The target is a DUF5678 domain-containing protein from an unclassified member of the Caudoviricetes, the tailed phages; the sequence used here may be a single domain of it. Its binding site combines the N-terminal segment, several helical faces and a loop leading into a strand, with hydrophobic patches set among charged side chains.

Target sequence: METIFKKERAYFEKKLPEFLKDHRNQIVAIEDEHVIGFFQSMDEALENLIYEMHKKPGTFIVQKVIPLEEELAVVTRVHF

The starting design is a minibinder of 90 residues: SNMSPKEEVLKVLEEMIKKAKEENKDKKLIKALESMYEKVKKSKKKLSLRISFEVINVADRFVNAEDPDEPDYQKALKKLLEIQEEIINQ

Computed backbone of the complex, before any changes:
Amino acid sequence: METIFKKERAYFEKKLPEFLKDHRNQIVAIEDEHVIGFFQSMDEALENLIYEMHKKPGTFIVQKVIPLEEELAVVTRVHF
Amino acid sequence: SNMSPKEEVLKVLEEMIKKAKEENKDKKLIKALESMYEKVKKSKKKLSLRISFEVINVADRFVNAEDPDEPDYQKALKKLLEIQEEIINQ
Repeated sequence: METIFKKERAYFEKKLPEFLKDHRNQIVAIEDEHVIGFFQSMDEALENLIYEMHKKPGTFIVQKVIPLEEELAVVTRVHF
Repeated sequence: SNMSPKEEVLKVLEEMIKKAKEENKDKKLIKALESMYEKVKKSKKKLSLRISFEVINVADRFVNAEDPDEPDYQKALKKLLEIQEEIINQ
């Protein structure tokens, strides 16, 4: 069974140090091994990707540009 | 007879959490799944597009950190993506 988003996640992790220089706290959208775009918020990203560009679910990831150690802290504190 | 997107997502998350606990996966990552379960439980039946992406991000982070090749987790991700497409098309 194919591992969903494995390629996109690996690309994000590889490029993250570069993304952090100019795009910290922005949202990056990644398809395969390339950036679709950078956005100022999740709502902006989703409006562009889904409703304007008509990207199909499962073909891209959206990820906040923050250090990986900070990402886990944000996810675990979302709604307590 | 038709489950709402909310009910479908809750079922998927519940099954992932149960399997993860039975297999003694990382407690912080299980907590992230449980936190997302509670957020979905408090949400409207239709679920927002934003919440659907948050669910997939948390589930994908868990799967890729713990067991990316596990068929049950990959099926869960595929189901969440199917539910997300239903949300987009409503």

At the outset, binder helix 3 crosses the site, placing F53 against target L46, I50, F60 and V62, while its R50, D60 and R61 form salt bridges with target D43, R9 and E71, respectively. Binder helix 4 follows the target's N-terminal segment and the loop around P57, and helix 2 meets target V75, T76 and H79. All structures and effects on binding described here are computed, not measured. Each trial alters the best design so far, called the template, and is compared with it.

The first trial makes the change R61->I in helix 3, and predicted binding stays about the same. Isoleucine gives up the salt bridge to target E71 but still touches that residue and also reaches V75. Elsewhere, binder L29 meets target L72 and binder N57 hydrogen-bonds to target Q63. These gains may offset the lost charge pair. The template keeps arginine.

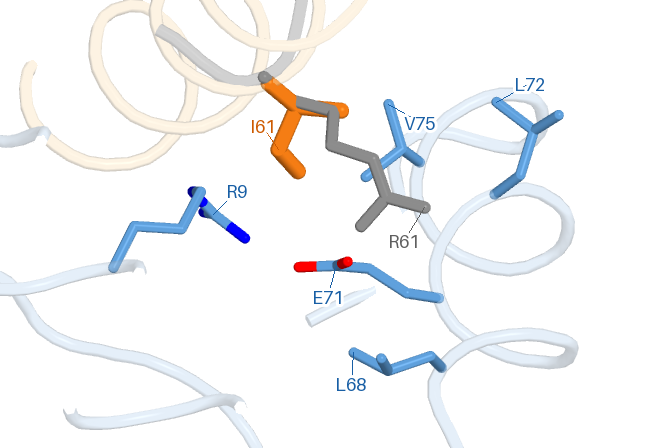
Binder R61->I beside target E71 and V75, with the old side chain in gray, the new one in orange and target residues in blue. Throughout, dashed lines are the polar contacts of just the one model drawn; the text follows the consensus of the predictions, so the two can differ.

Made together, S35->A, D60->A and Q74->N score about level with the template. Binder A35 settles against target T76, while A60 loses the salt bridge to target R9 and most of the contact with F5. Binder N74 keeps a hydrogen bond to the backbone of target I4 but lets go of M1 and T3. A level result can conceal opposing effects, and none of the changes is kept.

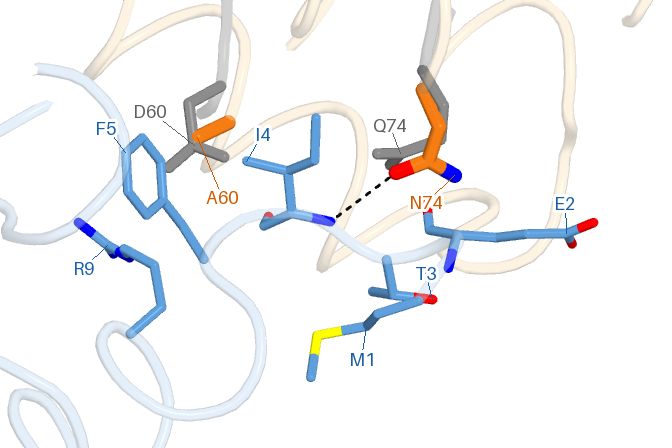
Binder Q74->N and D60->A, with target M1 through F5 and R9.

The combination R50->V, N64->E and I88->V also leaves predicted affinity essentially unchanged. Binder V50 touches target M42 and D43 without a salt bridge, E64 hydrogen-bonds to target T3 and lies against K6, and V88 retains target I50 and P57. Binder Q74, however, loses its bond to the target backbone. Polar contacts seem to be traded with little net effect, and the template stands.

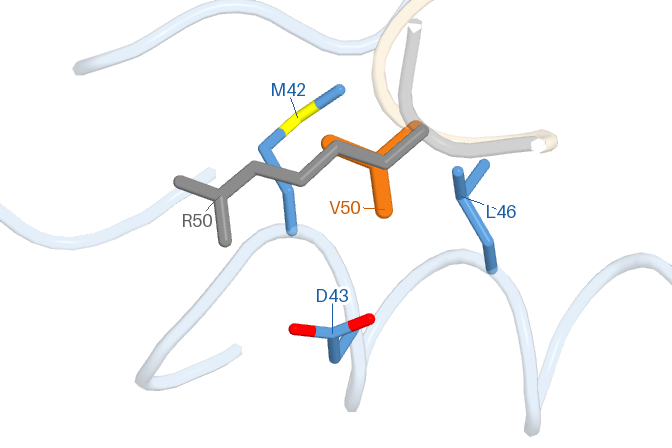
Binder R50->V near target M42, D43 and L46.

With P71->V, early in helix 4, the design is expected to be a much weaker binder. The proline only grazes target M1, and the variant cannot be placed on the target with confidence, so its contacts are unknown. Proline restricts the backbone and often suits the beginning of a helix, which suggests a role in shaping the binder.

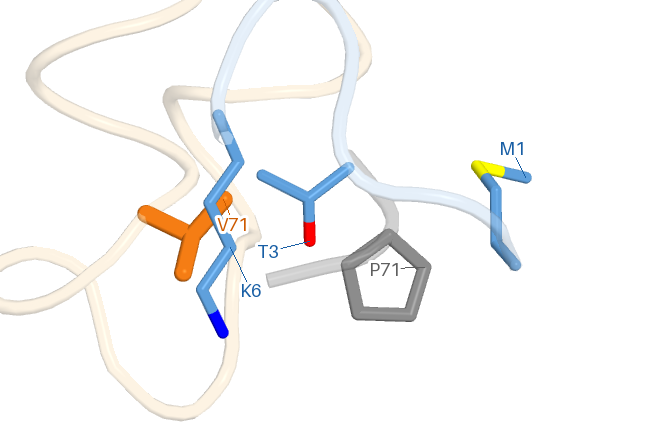
Binder P71->V, laid onto the earlier design's pose, with target M1, T3 and K6.

The change L81->I, further along helix 4, raises predicted affinity. Both isomers sit among target I4, F5, P57 and G58, but with isoleucine present, binder L77 also reaches target I4. Moving the side-chain branch closer to the backbone may let the helix fit this nonpolar patch more closely. This design becomes the template.

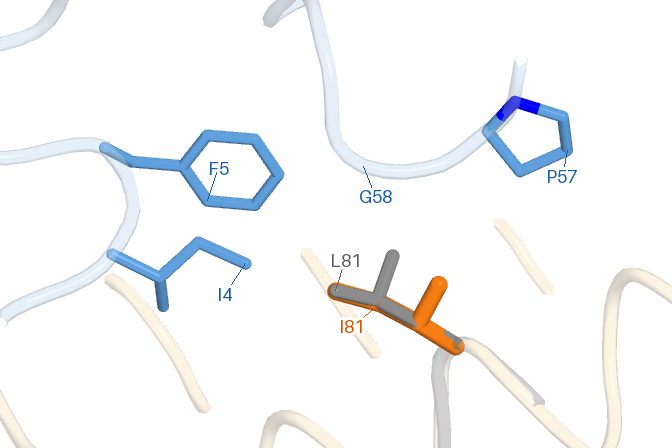
Binder L81->I among target I4, F5, P57 and G58.

At the same position, I81->H scores far below the new template. Histidine retains only target F5 from that patch. Binder Q74 also loses target T3 and its bond to the I4 backbone, and binder F53 parts from target I50. A flat, polar ring is probably a poor match for a surface that accepts either branched hydrocarbon.

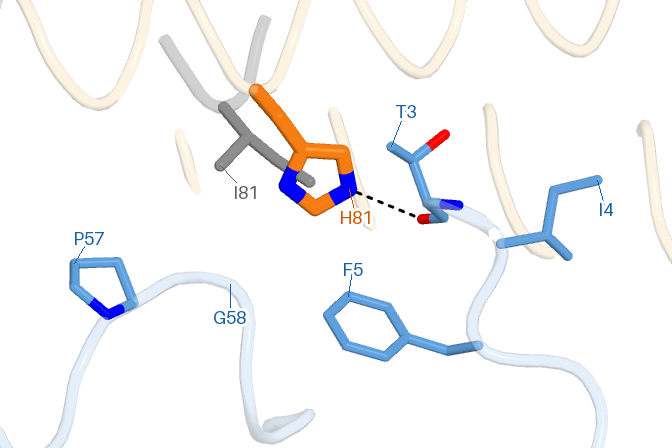
Binder I81->H with target T3, I4, F5, P57 and G58.

Tried alone, Q74->N weakens predicted binding. Glutamine touches target M1 and T3 and hydrogen-bonds to the I4 backbone, whereas asparagine keeps only M1. Binder N57 also loses its bond to the backbone of target V62. Asparagine does reach I4 in the earlier combination, so the shorter amide appears able to make that bond, though less dependably. Glutamine stays.

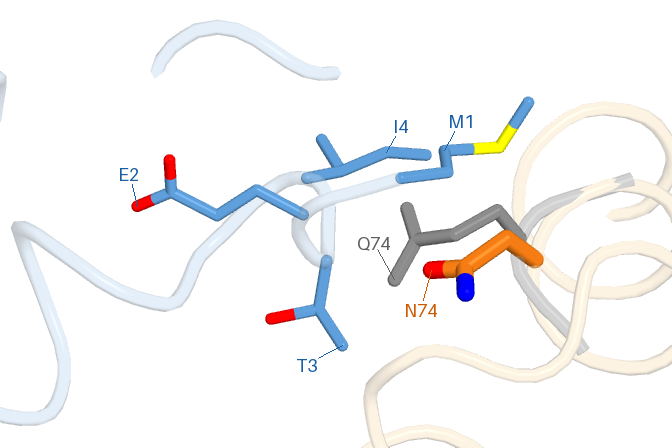
Binder Q74->N beside target M1, E2, T3 and I4.

Back in helix 3, R61->V gives a lower predicted affinity. Valine touches target V75 but loses E71 altogether, and binder N57 and D60 lose their respective contacts with target V62 and F5. Isoleucine, tolerated here on the starting design, still reaches target E71, so insufficient reach may explain the decline better than loss of charge alone.

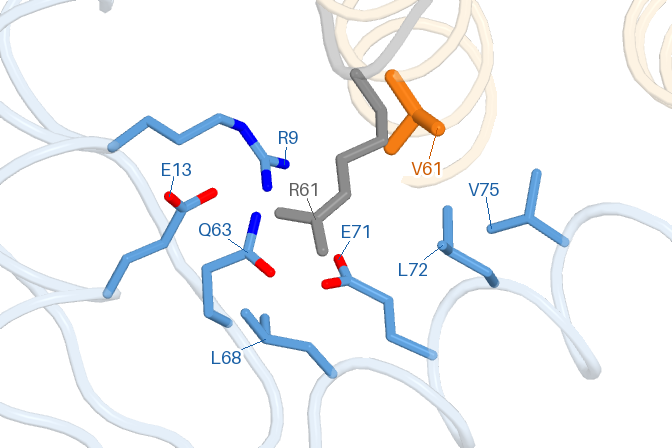
Binder R61->V with surrounding target residues, including R9, E71 and V75.

The change K75->I makes no appreciable difference to predicted binding. Lysine and isoleucine at this helix 4 position both rest against target M1. A more hydrophobic side chain seems to offer little at the very end of the target chain, and the lysine is retained.

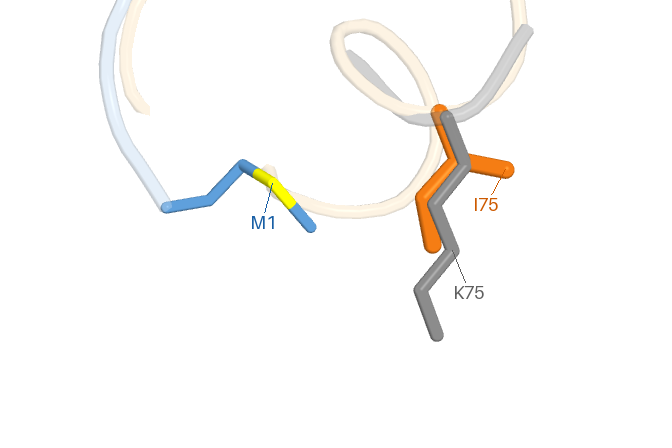
Binder K75->I next to target M1.

On its own, D60->A is expected to make a stronger binder. Aspartate touches target F5 and forms a salt bridge with R9; alanine keeps just F5. Binder I56 now joins it there, while binder M36 gains target V75 and binder N64 gains target K6, although binder A32 and F53 lose target V75 and I50, respectively. A small nonpolar residue may suit the neighborhood of an aromatic ring better than a carboxylate, which is costly to strip of water. The change enters the template. Its benefit may have been masked by Q74->N in the earlier combination.

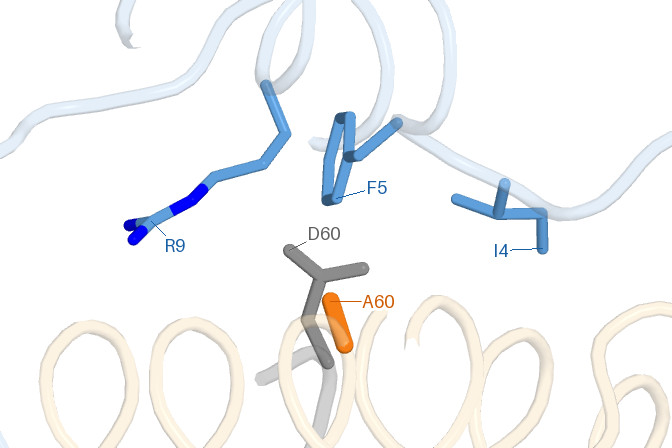
Binder D60->A beside target I4, F5 and R9.

A trial combining M3->L, K11->E and A32->M scores far below the template. Binder positions 3 and 11 have no lasting contact with the target in either form. In helix 2, M32 presses against target L72 and V75, but binder L29 and M36 lose those same partners. The larger side chain may displace its neighbors, although effects of the other changes on the binder's fold cannot be excluded.

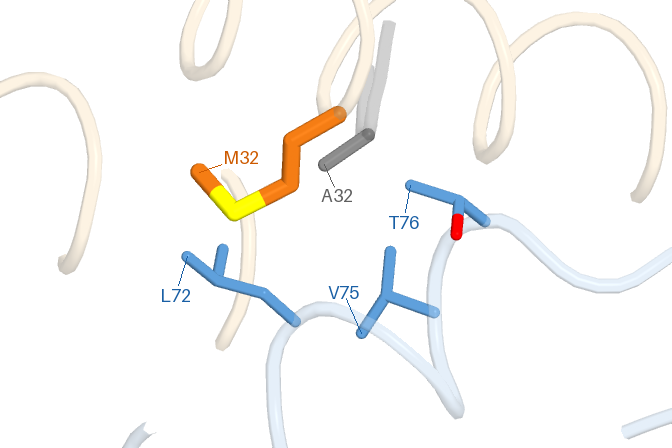
Binder A32->M facing target L72, V75 and T76.

Predicted binding is much weaker after R61->A. Arginine lies along target E71 and L72 and pairs with the E71 carboxylate, whereas alanine only brushes E71 and V75. Binder M36 also loses target V75. The change removes a positive charge from the vicinity of target R9, but any relief from repulsion appears too small to repay the loss of a long side chain.

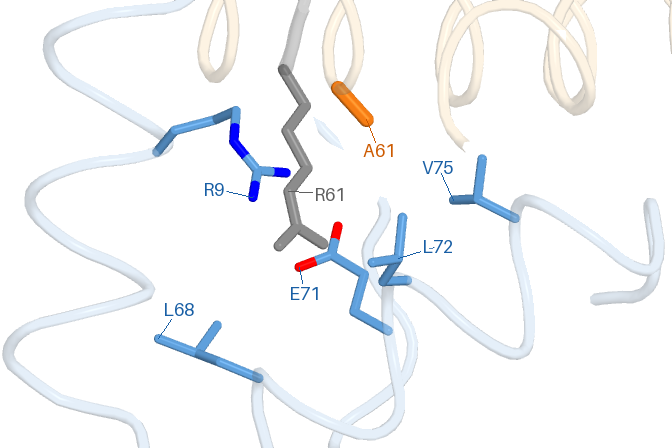
Binder R61->A with target R9, L68, E71, L72 and V75.

With N24->G, the design scores about the same as the template. Neither residue at this loop position engages the target consistently, and the added flexibility of glycine brings no evident benefit or cost. The change is not carried forward.

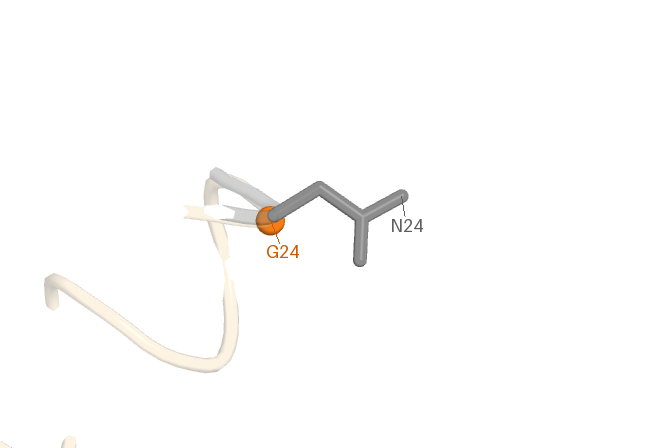
Binder N24->G, with no target residue close enough to be drawn.

Introducing V58->M, E70->D and E85->Y together yields a higher predicted affinity. Where binder V58 touches only target V75, methionine spans E71, L72 and V75. Binder Y85 keeps the contact with target P57 and adds a hydrogen bond to its backbone, while position 70 stays out of the interface. Binder R61 also shifts, touching target L68 and bonding to its backbone. The longer reach at 58 and the new bond at 85 are both plausible contributors, but this trial cannot separate them. All three changes pass into the template.

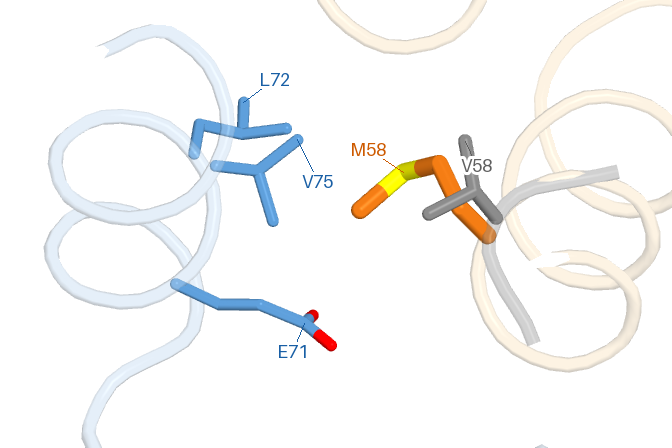
Binder V58->M alongside target E71, L72 and V75.

The set L29->I, D69->N and I88->L is expected to give a far weaker binder. Binder I29 no longer holds target L72, and binder M58 slips away from target E71. Binder N69 only skims the target's N-terminus, and L88 meets target I50 and P57 just as isoleucine does. Altered branching at 29 or 88 could disturb the fit, but no single change can be held responsible.

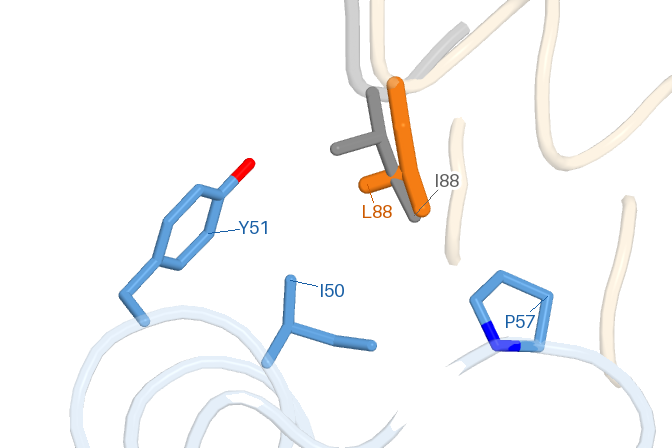
Binder I88->L near target I50, Y51 and P57.

Predicted affinity is lower with D26->N, S35->A and M58->V. Binder position 26 has no persistent target partner, and A35 adds target T76 as binder K31 loses it. Valine at 58 falls back to target V75 alone, and binder R61 releases target L68. This reversal is consistent with methionine contributing to the earlier gain, though the accompanying changes leave that unproven.

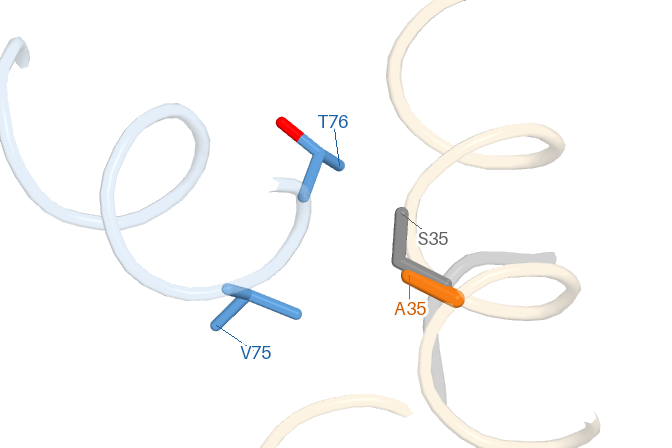
Binder S35->A beside target V75 and T76.

The single change I88->F, near the end of helix 4, sharply weakens predicted binding. Phenylalanine touches the same target residues, I50 and P57, so the local contacts do not explain the drop. Farther away, binder M36, L49 and M58 lose target V75, L46 and E71, respectively. The bulky ring may nudge the whole binder out of position.

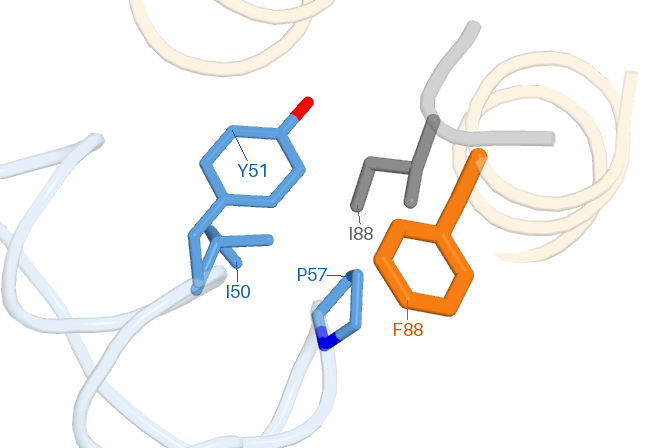
Binder I88->F with target I50, Y51 and P57.

After R50->K, predicted affinity is much as before, and the template is unchanged. Lysine maintains the contact with target M42 but not the salt bridge to D43. Together with the earlier combination containing valine here, this suggests that the charge pair contributes little.

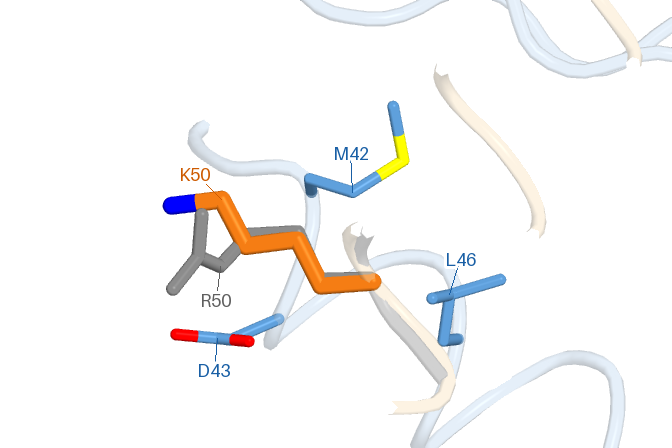
Binder R50->K beside target M42, D43 and L46.

The changes M58->A, R61->H and Y85->E together score far below the template. Binder A58 has no stable hold on the target. Binder H61 hydrogen-bonds to target E71 but lacks arginine's salt bridge and its reach to L68 and L72, and binder E85 loses the bond to the backbone of target P57. Helix 2 also sheds contacts with target V75 and T76. Gains by binder A32 and L49 apparently cannot compensate, and the share of each change is unresolved.

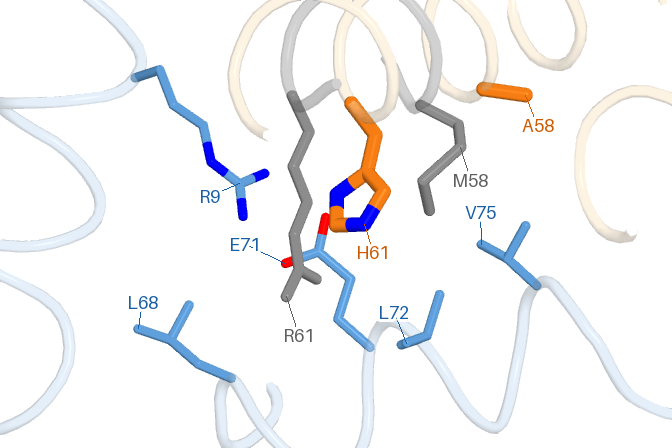
Binder R61->H and M58->A with target R9, L68, E71, L72 and V75.

The best design overall carries V58->M, D60->A, E70->D, L81->I and E85->Y, and it is expected to be a much stronger binder than the starting design. Its interface is modelled with confidence.

Final sequence: SNMSPKEEVLKVLEEMIKKAKEENKDKKLIKALESMYEKVKKSKKKLSLRISFEVINMAARFVNAEDPDDPDYQKALKKLIEIQYEIINQ

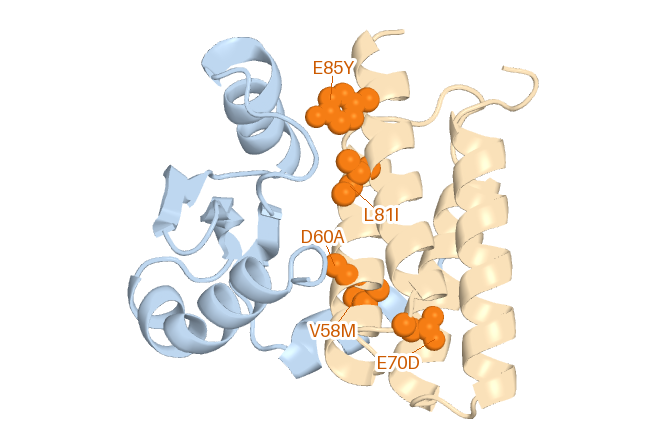
The whole final complex, with the target in pale blue, the binder in pale orange and the side chains that differ from the start as orange spheres.

For this target, the predictions favor closely fitted hydrophobic side chains supported by hydrogen bonds to the target backbone. In binder helix 4, that means isoleucine at 81 for the patch formed by target I4, F5, P57 and G58, and a compact branched residue such as isoleucine at 88 against target I50 and P57. Glutamine at 74 is preferred for reaching the backbone of target I4, and proline at 71 probably for the binder's own shape.

In binder helix 3, they favor alanine at 60 beside target F5 and a side chain at 61 long enough to reach target E71, as arginine is. Binder M58 across target E71, L72 and V75 and binder Y85 at target P57 are supported as part of a group of changes. Binder F53 lies against target L46, F60 and V62 at the heart of the interface, although no trial tests it.

The predictions argue against a polar ring at binder position 81, a bulky aromatic at 88, short side chains at 61 and 74, and valine in place of P71. More tentatively, they discourage disturbing binder L29 or enlarging A32 where helix 2 meets target L72 and V75. Salt bridges deserve individual scrutiny: the one to target D43 appears dispensable, and predicted binding is stronger when the aspartate paired with target R9 gives way to a small nonpolar residue.